An extended protein strand poses two chemical problems for a binder: its backbone amides and carbonyls need hydrogen-bond partners, and its nonpolar side chains need shelter from water. The site here, on a TATA-box binding protein sequence from lamiids, is made largely of such strands, and a 69-residue minibinder pairs its own strands with them. All structures and changes in binding described here are computed, not measured.

Target: MWMYQWIASCFWNIVSTVNLDCNLDLKAIALQARNAEYNPKRFAAVIMRIREPKTTALIFASGKMVCTRAKSEEQSRLAARKYARIIQKLGFPAKFKDFKIQNIVGSCDVKFPIKLNLRVWLILMVHFQVMNQNSFLD

Starting binder: QFIFLINSPNSVKEARGPNGTRVVVEARDDRLRVVFSFRPEPGRRYRVRLSIFSRDGRLLFEREREIRV

This is the structural model for those sequences.
């Protein structure tokens, strides 16, 4: 009987940081880059986006950059390097220092079968497990 | 590990744990939205498992995902 089933939509949001190791003129970046917005009254960073990997970067005048919305560490690193290249092409001596995954956000939106509602008490367990990184693949 | 008792069709619950771990569960009628976040250690692999049980302990729903940092 497959008439009633649980439906779930789950995704990751990987947050990373990198130090471009140079001071940045955010107003100049916002004026020159096609994919950037800067409203210092609302937020003290340039917001820049690329399509592949589809991500958003927050770029600070100190040269610190936050990369968000990546689905994996590899995508986050690739995207961050692409943003650094954009900054370099704008004439800043950007480096790529101390790249680090700062936070992992996961989300799941779960829909119950129509006959089941929340009047039946549910126990939701979220379990985080650190896996042995070398025991299987080496 | 976090355990939530969901006994209302409309509620929001939150729990916090080590390494900046935070879990928020929002129940709205026939939907649950679970948002979790944590600070990974570099070079680690993580397995995150979401399990939903009925009151009598029957497993109703489970999803698991691995992520490498």
């Amino acid at each position: 009987m497959w008439m009633y089933q649980w439906i779930a939509s789950c995704f990751w949001n990987i947050v990373s940081t990198v130090n471009l190791d140079c001071n940045l003129d955010l107003k100049a970046i916002a004026l020159q880059a096609r994919n950037a917005e800067y409203n210092p009254k609302r937020f003290a960073a340039v917001i820049m986006r690329i399509r592949e990997p589809k991500t958003t970067a927050l770029i600070f005048a100190s040269g610190k950059m936050v990369c968000t919305r990546a689905k994996s560490e590899e995508q986050s690193r690739l995207a961050a390097r692409k943003y650094a290249r954009i900054i370099q092409k704008l004439g800043f001596p950007a480096k790529f220092k101390d790249f680090k995954i700062q936070n992992i956000v996961g989300s799941c939106d779960v829909k119950f079968p129509i006959k089941l509602n929340l009047r039946v008490w549910l126990i939701l367990m979220v379990h985080f497990q650190v896996m042995n990184q070398n025991s299987f693949l080496d | 590990q976090f355990i939530f008792l969901i006994n209302s069709p409309n509620s929001v619950k939150e729990a916090r744990g080590p390494n900046g771990t935070r879990v928020v569960v929002e129940a709205r009628d026939d939907r649950l939205r679970v948002v979790f976040s944590f600070r990974p250690e570099p070079g680690r692999r993580y397995r995150v498992r979401l399990s939903i049980f009925s009151r009598d302990g029957r497993l109703l729903f489970e999803r698991e995902r691995e992520i490498r940092v």

Residues belong to the binder unless marked as the target's. Each variant is built on the reference, the best design so far, which is initially the starting binder.

What the Phe36Glu/Leu60Gly variant does to predicted binding is reduce it greatly. In the reference, Phe36 lies against target Trp12 and Gly106, and Leu60 against target Trp6. The variant cannot be placed reliably, but a carboxylate in a nonpolar site and a deleted side chain could each be costly.

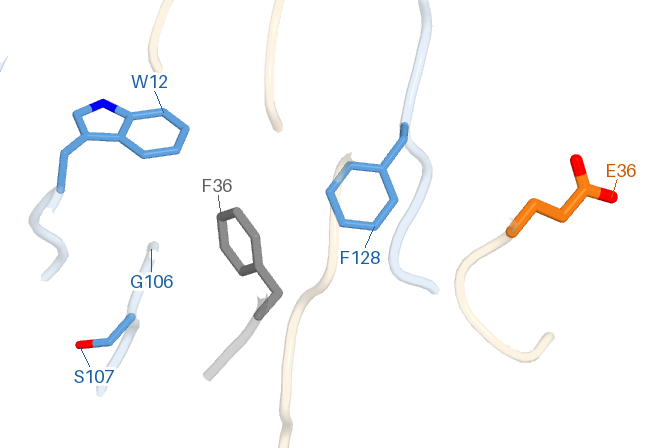
Phe36Glu, laid onto the earlier design's pose near target Trp12, Gly106 and Phe128, with the old side chain gray, the new one orange and target residues blue. Only one of the repeated predictions is pictured each time, with dashes for its possible hydrogen bonds; the text follows the consensus of the predictions, so the two can differ.

The Phe38Val/Leu60Trp variant, modelled with the target, is seemingly a weaker binder. Phe38, on strand 4, covers target Ile104 and Phe128. Valine keeps the backbone pairing but loses the Ile104 packing and a hydrogen bond to target Asn103. Trp60 adds contact with target Leu122, so the smaller residue at 38 is the likelier cause.

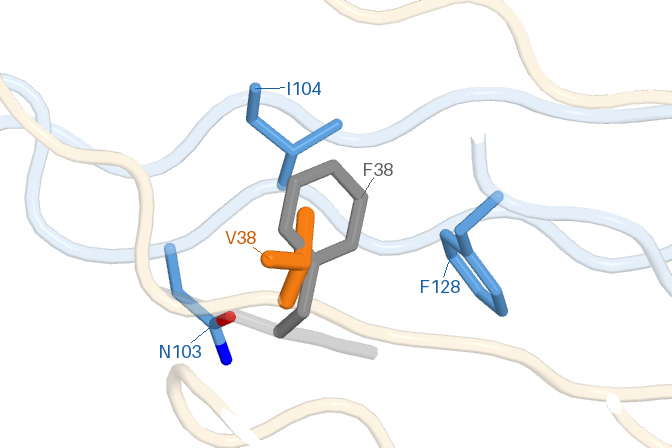
Phe38Val with target Asn103, Ile104 and Phe128.

Next is the binder carrying Leu5Asn/Phe38His, which is predicted to underperform the reference. Asn5 only grazes target Ile123, where leucine rested. His38 loses the same contacts as valine, suggesting that a smaller, polar ring substitutes poorly for phenylalanine.

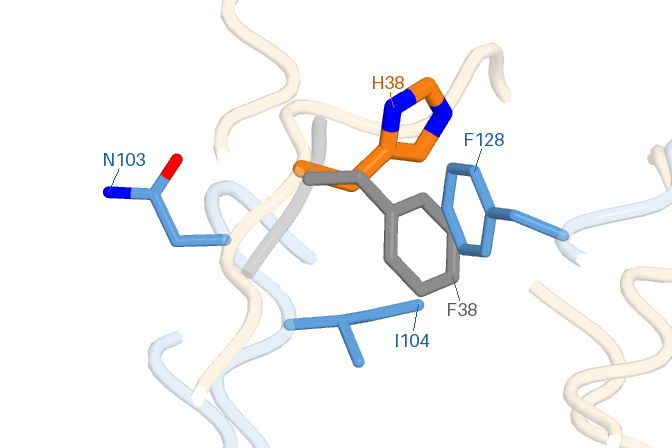
Phe38His with target Asn103, Ile104 and Phe128.

What Phe38Glu/Ile52Thr does to computed binding is reduce it sharply, leaving no dependable structure. Ile52, on strand 5, normally sits among target Trp6, Leu122 and Leu124. Both edits put polar groups at hydrophobic contacts, where shedding water probably goes unrewarded.

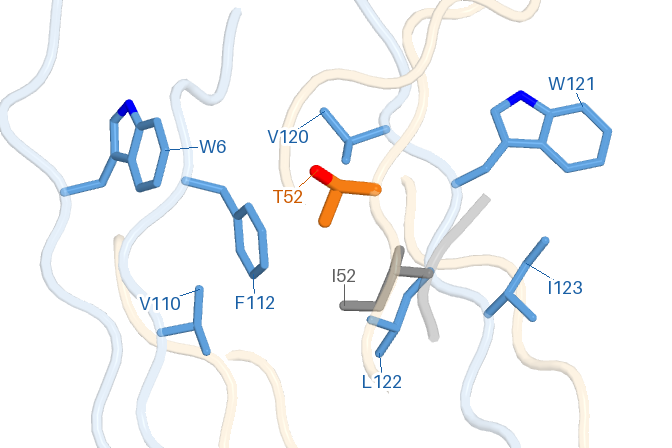
Ile52Thr with target Trp6, Val110 and Leu122.

The Phe2Ile/Arg55Asp variant is modelled as a weaker binder. Ile2 keeps its backbone bond to target Val126 but loses the packing there. Asp55, in a loop, stays against target Trp121 and gains a backbone bond to it. These mixed changes do not identify the cause.

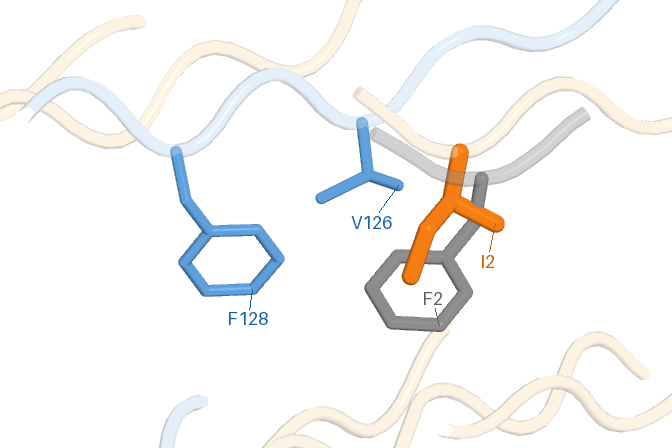
Phe2Ile with target Val126 and Phe128.

Consider the binder carrying Leu32Ile/Arg44Ala, which roughly matches the reference in predicted binding. Like leucine, Ile32 pairs with target Val110 and touches target Phe112. Ala44 gives up contact with target Val130, which therefore seems dispensable at this position. Neither edit is kept.

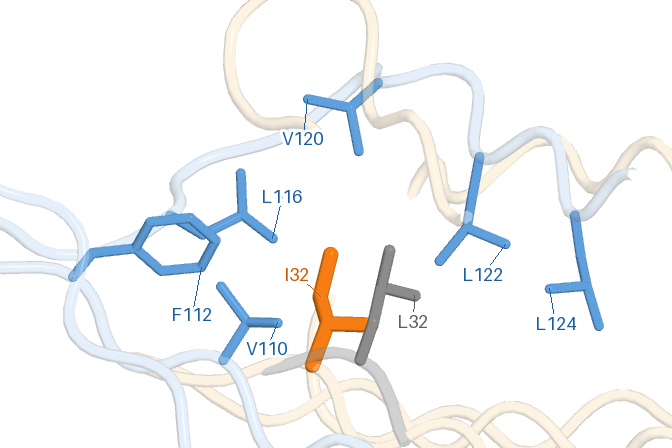
Leu32Ile with target Val110 and Phe112.

What Arg44Leu/Arg47Asn does to predicted binding is essentially nothing. Leu44 still meets target Val130, and Asn47 retains both the backbone bond to target Gln129 and contact with target Met131. Neither positive charge appears necessary. The starting binder remains the reference.

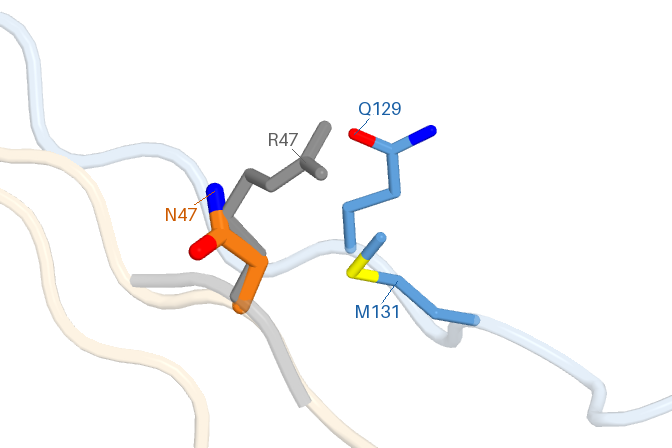
Arg47Asn with target Gln129 and Met131.

The Asp30Asn/Pro42Ser variant, modelled in the complex, is seemingly a stronger binder. Loop residue Asp30 already touches target Lys111 and pairs with the backbone of target Phe112. Asparagine adds packing against that phenylalanine and another hydrogen bond to its backbone, plausibly because an amide can donate hydrogen bonds where a carboxylate cannot. Ser42 only brushes target Lys100, though it may alter its loop. Both edits enter the reference.

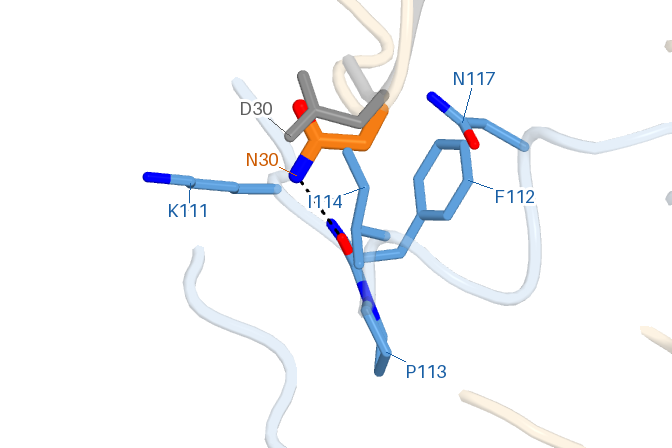
Asp30Asn with target Lys111, Phe112 and Pro113.

Now take the binder carrying Pro40Met/Phe53Tyr/Arg55Trp, which is predicted to fall far below the reference. Pro40 nestles against target Ile101, Asn103 and Ile104, Phe53 against target Met125, and Arg55 against target Trp121. Lost loop rigidity or added bulk could be responsible, but no trustworthy arrangement emerges to distinguish them.

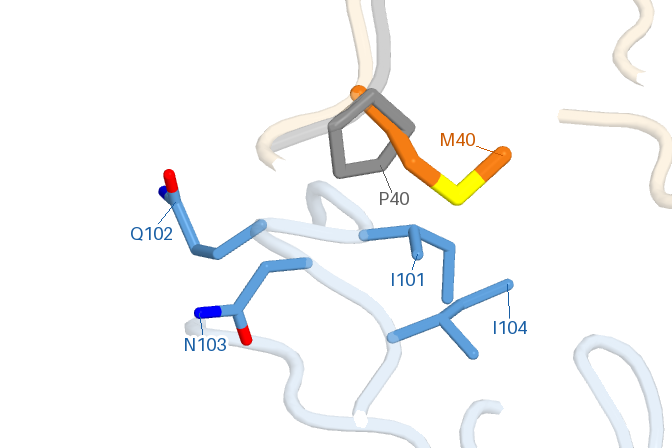
Pro40Met with target Ile101, Asn103 and Ile104.

What Phe38Gln/Phe61Leu/Glu66Thr does to expected binding is reduce it severely, and the complex becomes uncertain. Glu66 scarcely reaches the target, so suspicion falls on the two lost rings: Phe38, and Phe61, which spans target Trp6, Ala8 and Val110 from strand 6.

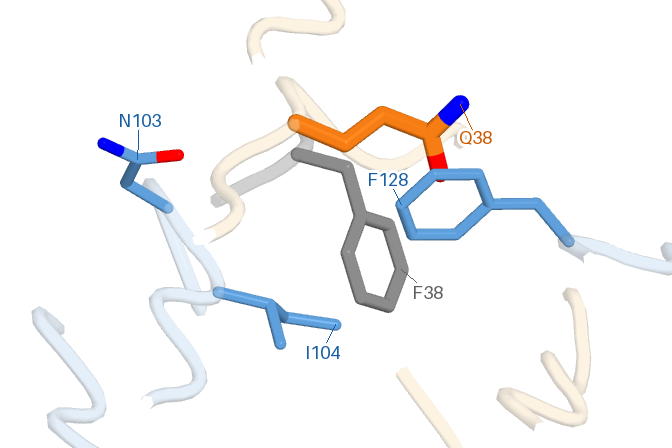
Phe38Gln with target Asn103, Ile104 and Phe128.

The Val23Ala/Leu60Ile variant appears, in the model, to bind more weakly. Val23, on strand 3, contacts target Val126 and Phe128, whereas alanine holds neither. Ile60 still meets target Trp6, making the shortened side chain at 23 the more evident suspect.

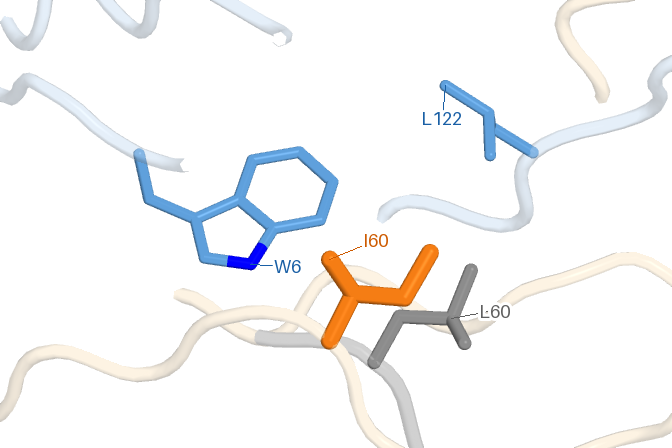
Leu60Ile with target Trp6 and Leu122.

Next comes the binder carrying Val25Ala/Arg47Ile, which is predicted to bind about as well as the reference and is not kept. Ala25 largely withdraws from target Leu124, while Leu32 shifts onto it, perhaps compensating. Ile47 preserves the contacts with target Gln129 and Met131, as asparagine did.

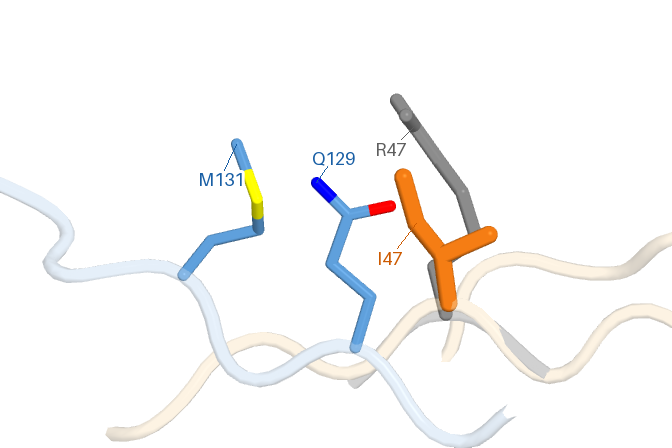
Arg47Ile with target Gln129 and Met131.

What Phe2Ile/Tyr46Asn does to predicted binding is reduce it. Phe2 touches target Phe128 in this reference, and isoleucine does not. Asn46 trades tyrosine's contact with target Val130 for one with target Phe128, from which Thr21 and Phe36 also part. Losing either aromatic ring might loosen this cluster.

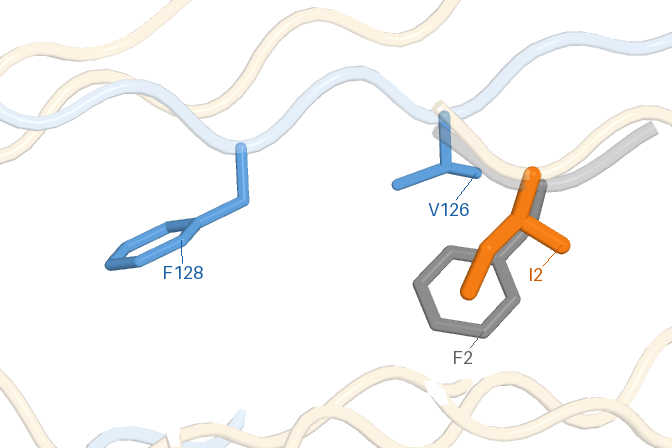
Phe2Ile with target Val126 and Phe128.

The Leu32Phe/Tyr46Phe/Ile67Met variant, as modelled, is seemingly a weaker binder. Phe32 adds target Leu122 to its neighbours, and Phe46 keeps target Val130. Met67 holds target Trp12 and Ile104 but loses target Ile14. That loss also occurs in neutral variants, so the contacts leave this result unexplained.

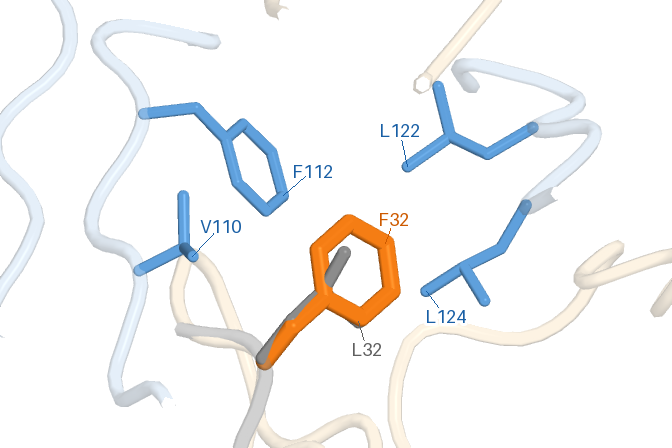
Leu32Phe with target Val110, Phe112 and Leu122.

Consider the binder carrying Thr21Glu/Glu66Val, which is predicted to outperform the reference. Glu21 lies against target Phe128, as threonine did. Val66 settles onto target Met131, which glutamate only skimmed, and Val48 gains contact with target Trp12. Valine suits both a strand and a nonpolar neighbour, a plausible but unisolated benefit. Both edits are carried forward.

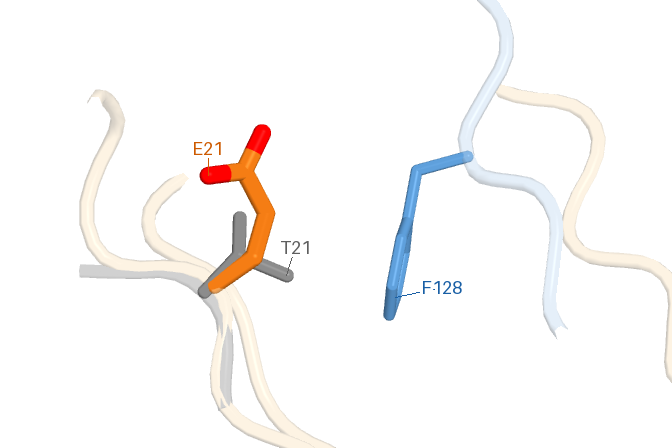
Thr21Glu with target Phe128.

What Phe36Tyr/Phe61Asn does to computed binding is reduce it. Tyr36 retains phenylalanine's contacts, though its hydroxyl must be accommodated. Asn61 touches and hydrogen-bonds to target Trp6 but abandons target Ala8 and Val110. The new polar bond probably does not repay the lost hydrophobic cover.

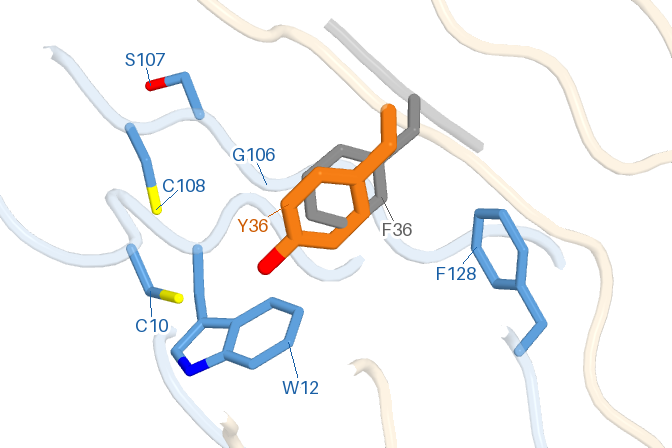
Phe36Tyr with target Trp12, Gly106 and Phe128.

Now take the binder carrying Leu5Pro/Glu62Arg/Val69Ala, which outperforms the reference in predicted binding. Pro5 loses leucine's contact with target Trp121, Ala69 retreats from target Ile101, and position 62 has no stable target contact before or after. The contacts do not explain the gain. All three edits are kept.

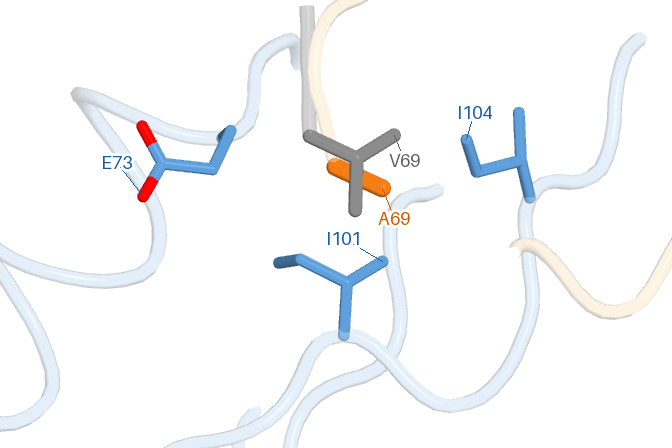
Val69Ala with target Glu73, Ile101 and Ile104.

The best design is thus Leu5Pro/Thr21Glu/Asp30Asn/Pro42Ser/Glu62Arg/Glu66Val/Val69Ala, predicted to bind far better than the starting binder, with a confidently modelled interface.

Final binder: QFIFPINSPNSVKEARGPNGERVVVEARDNRLRVVFSFRPESGRRYRVRLSIFSRDGRLLFRRERVIRA

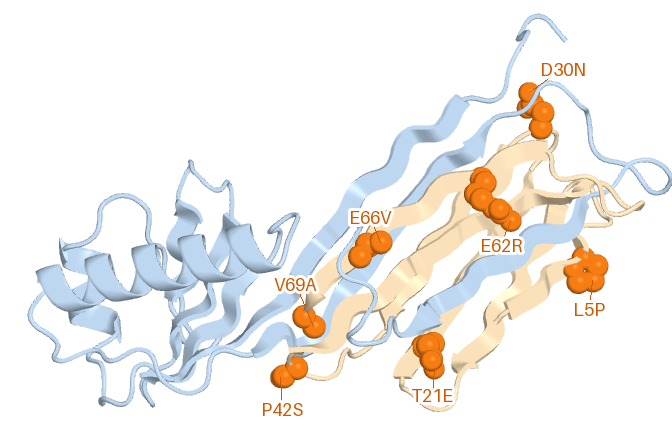
The final complex, with the target pale blue, the binder pale orange and side chains that differ from the start as orange spheres.

The predictions favor a binder whose strands 1, 4 and 5 pair with the target's backbone while nonpolar side chains cover the adjoining surface. Because edits come in groups, individual roles remain inferences. The best-supported choice is phenylalanine at 38, against target Ile104 and Phe128, followed by phenylalanines at 36 and 61, against target Trp12 and Trp6 respectively. Aromatics at 2 and 46, aliphatic residues at 23, 32, 52, 60 and 67, and proline at 40 also appear worth keeping.

Elsewhere, the predictions favor an amide at 30 beside the backbone of target Phe112 and valine at 66 beside target Met131, while positions 44 and 47 tolerate varied chemistry. They argue against shrinking the main hydrophobic side chains or making them polar or charged, especially several at once.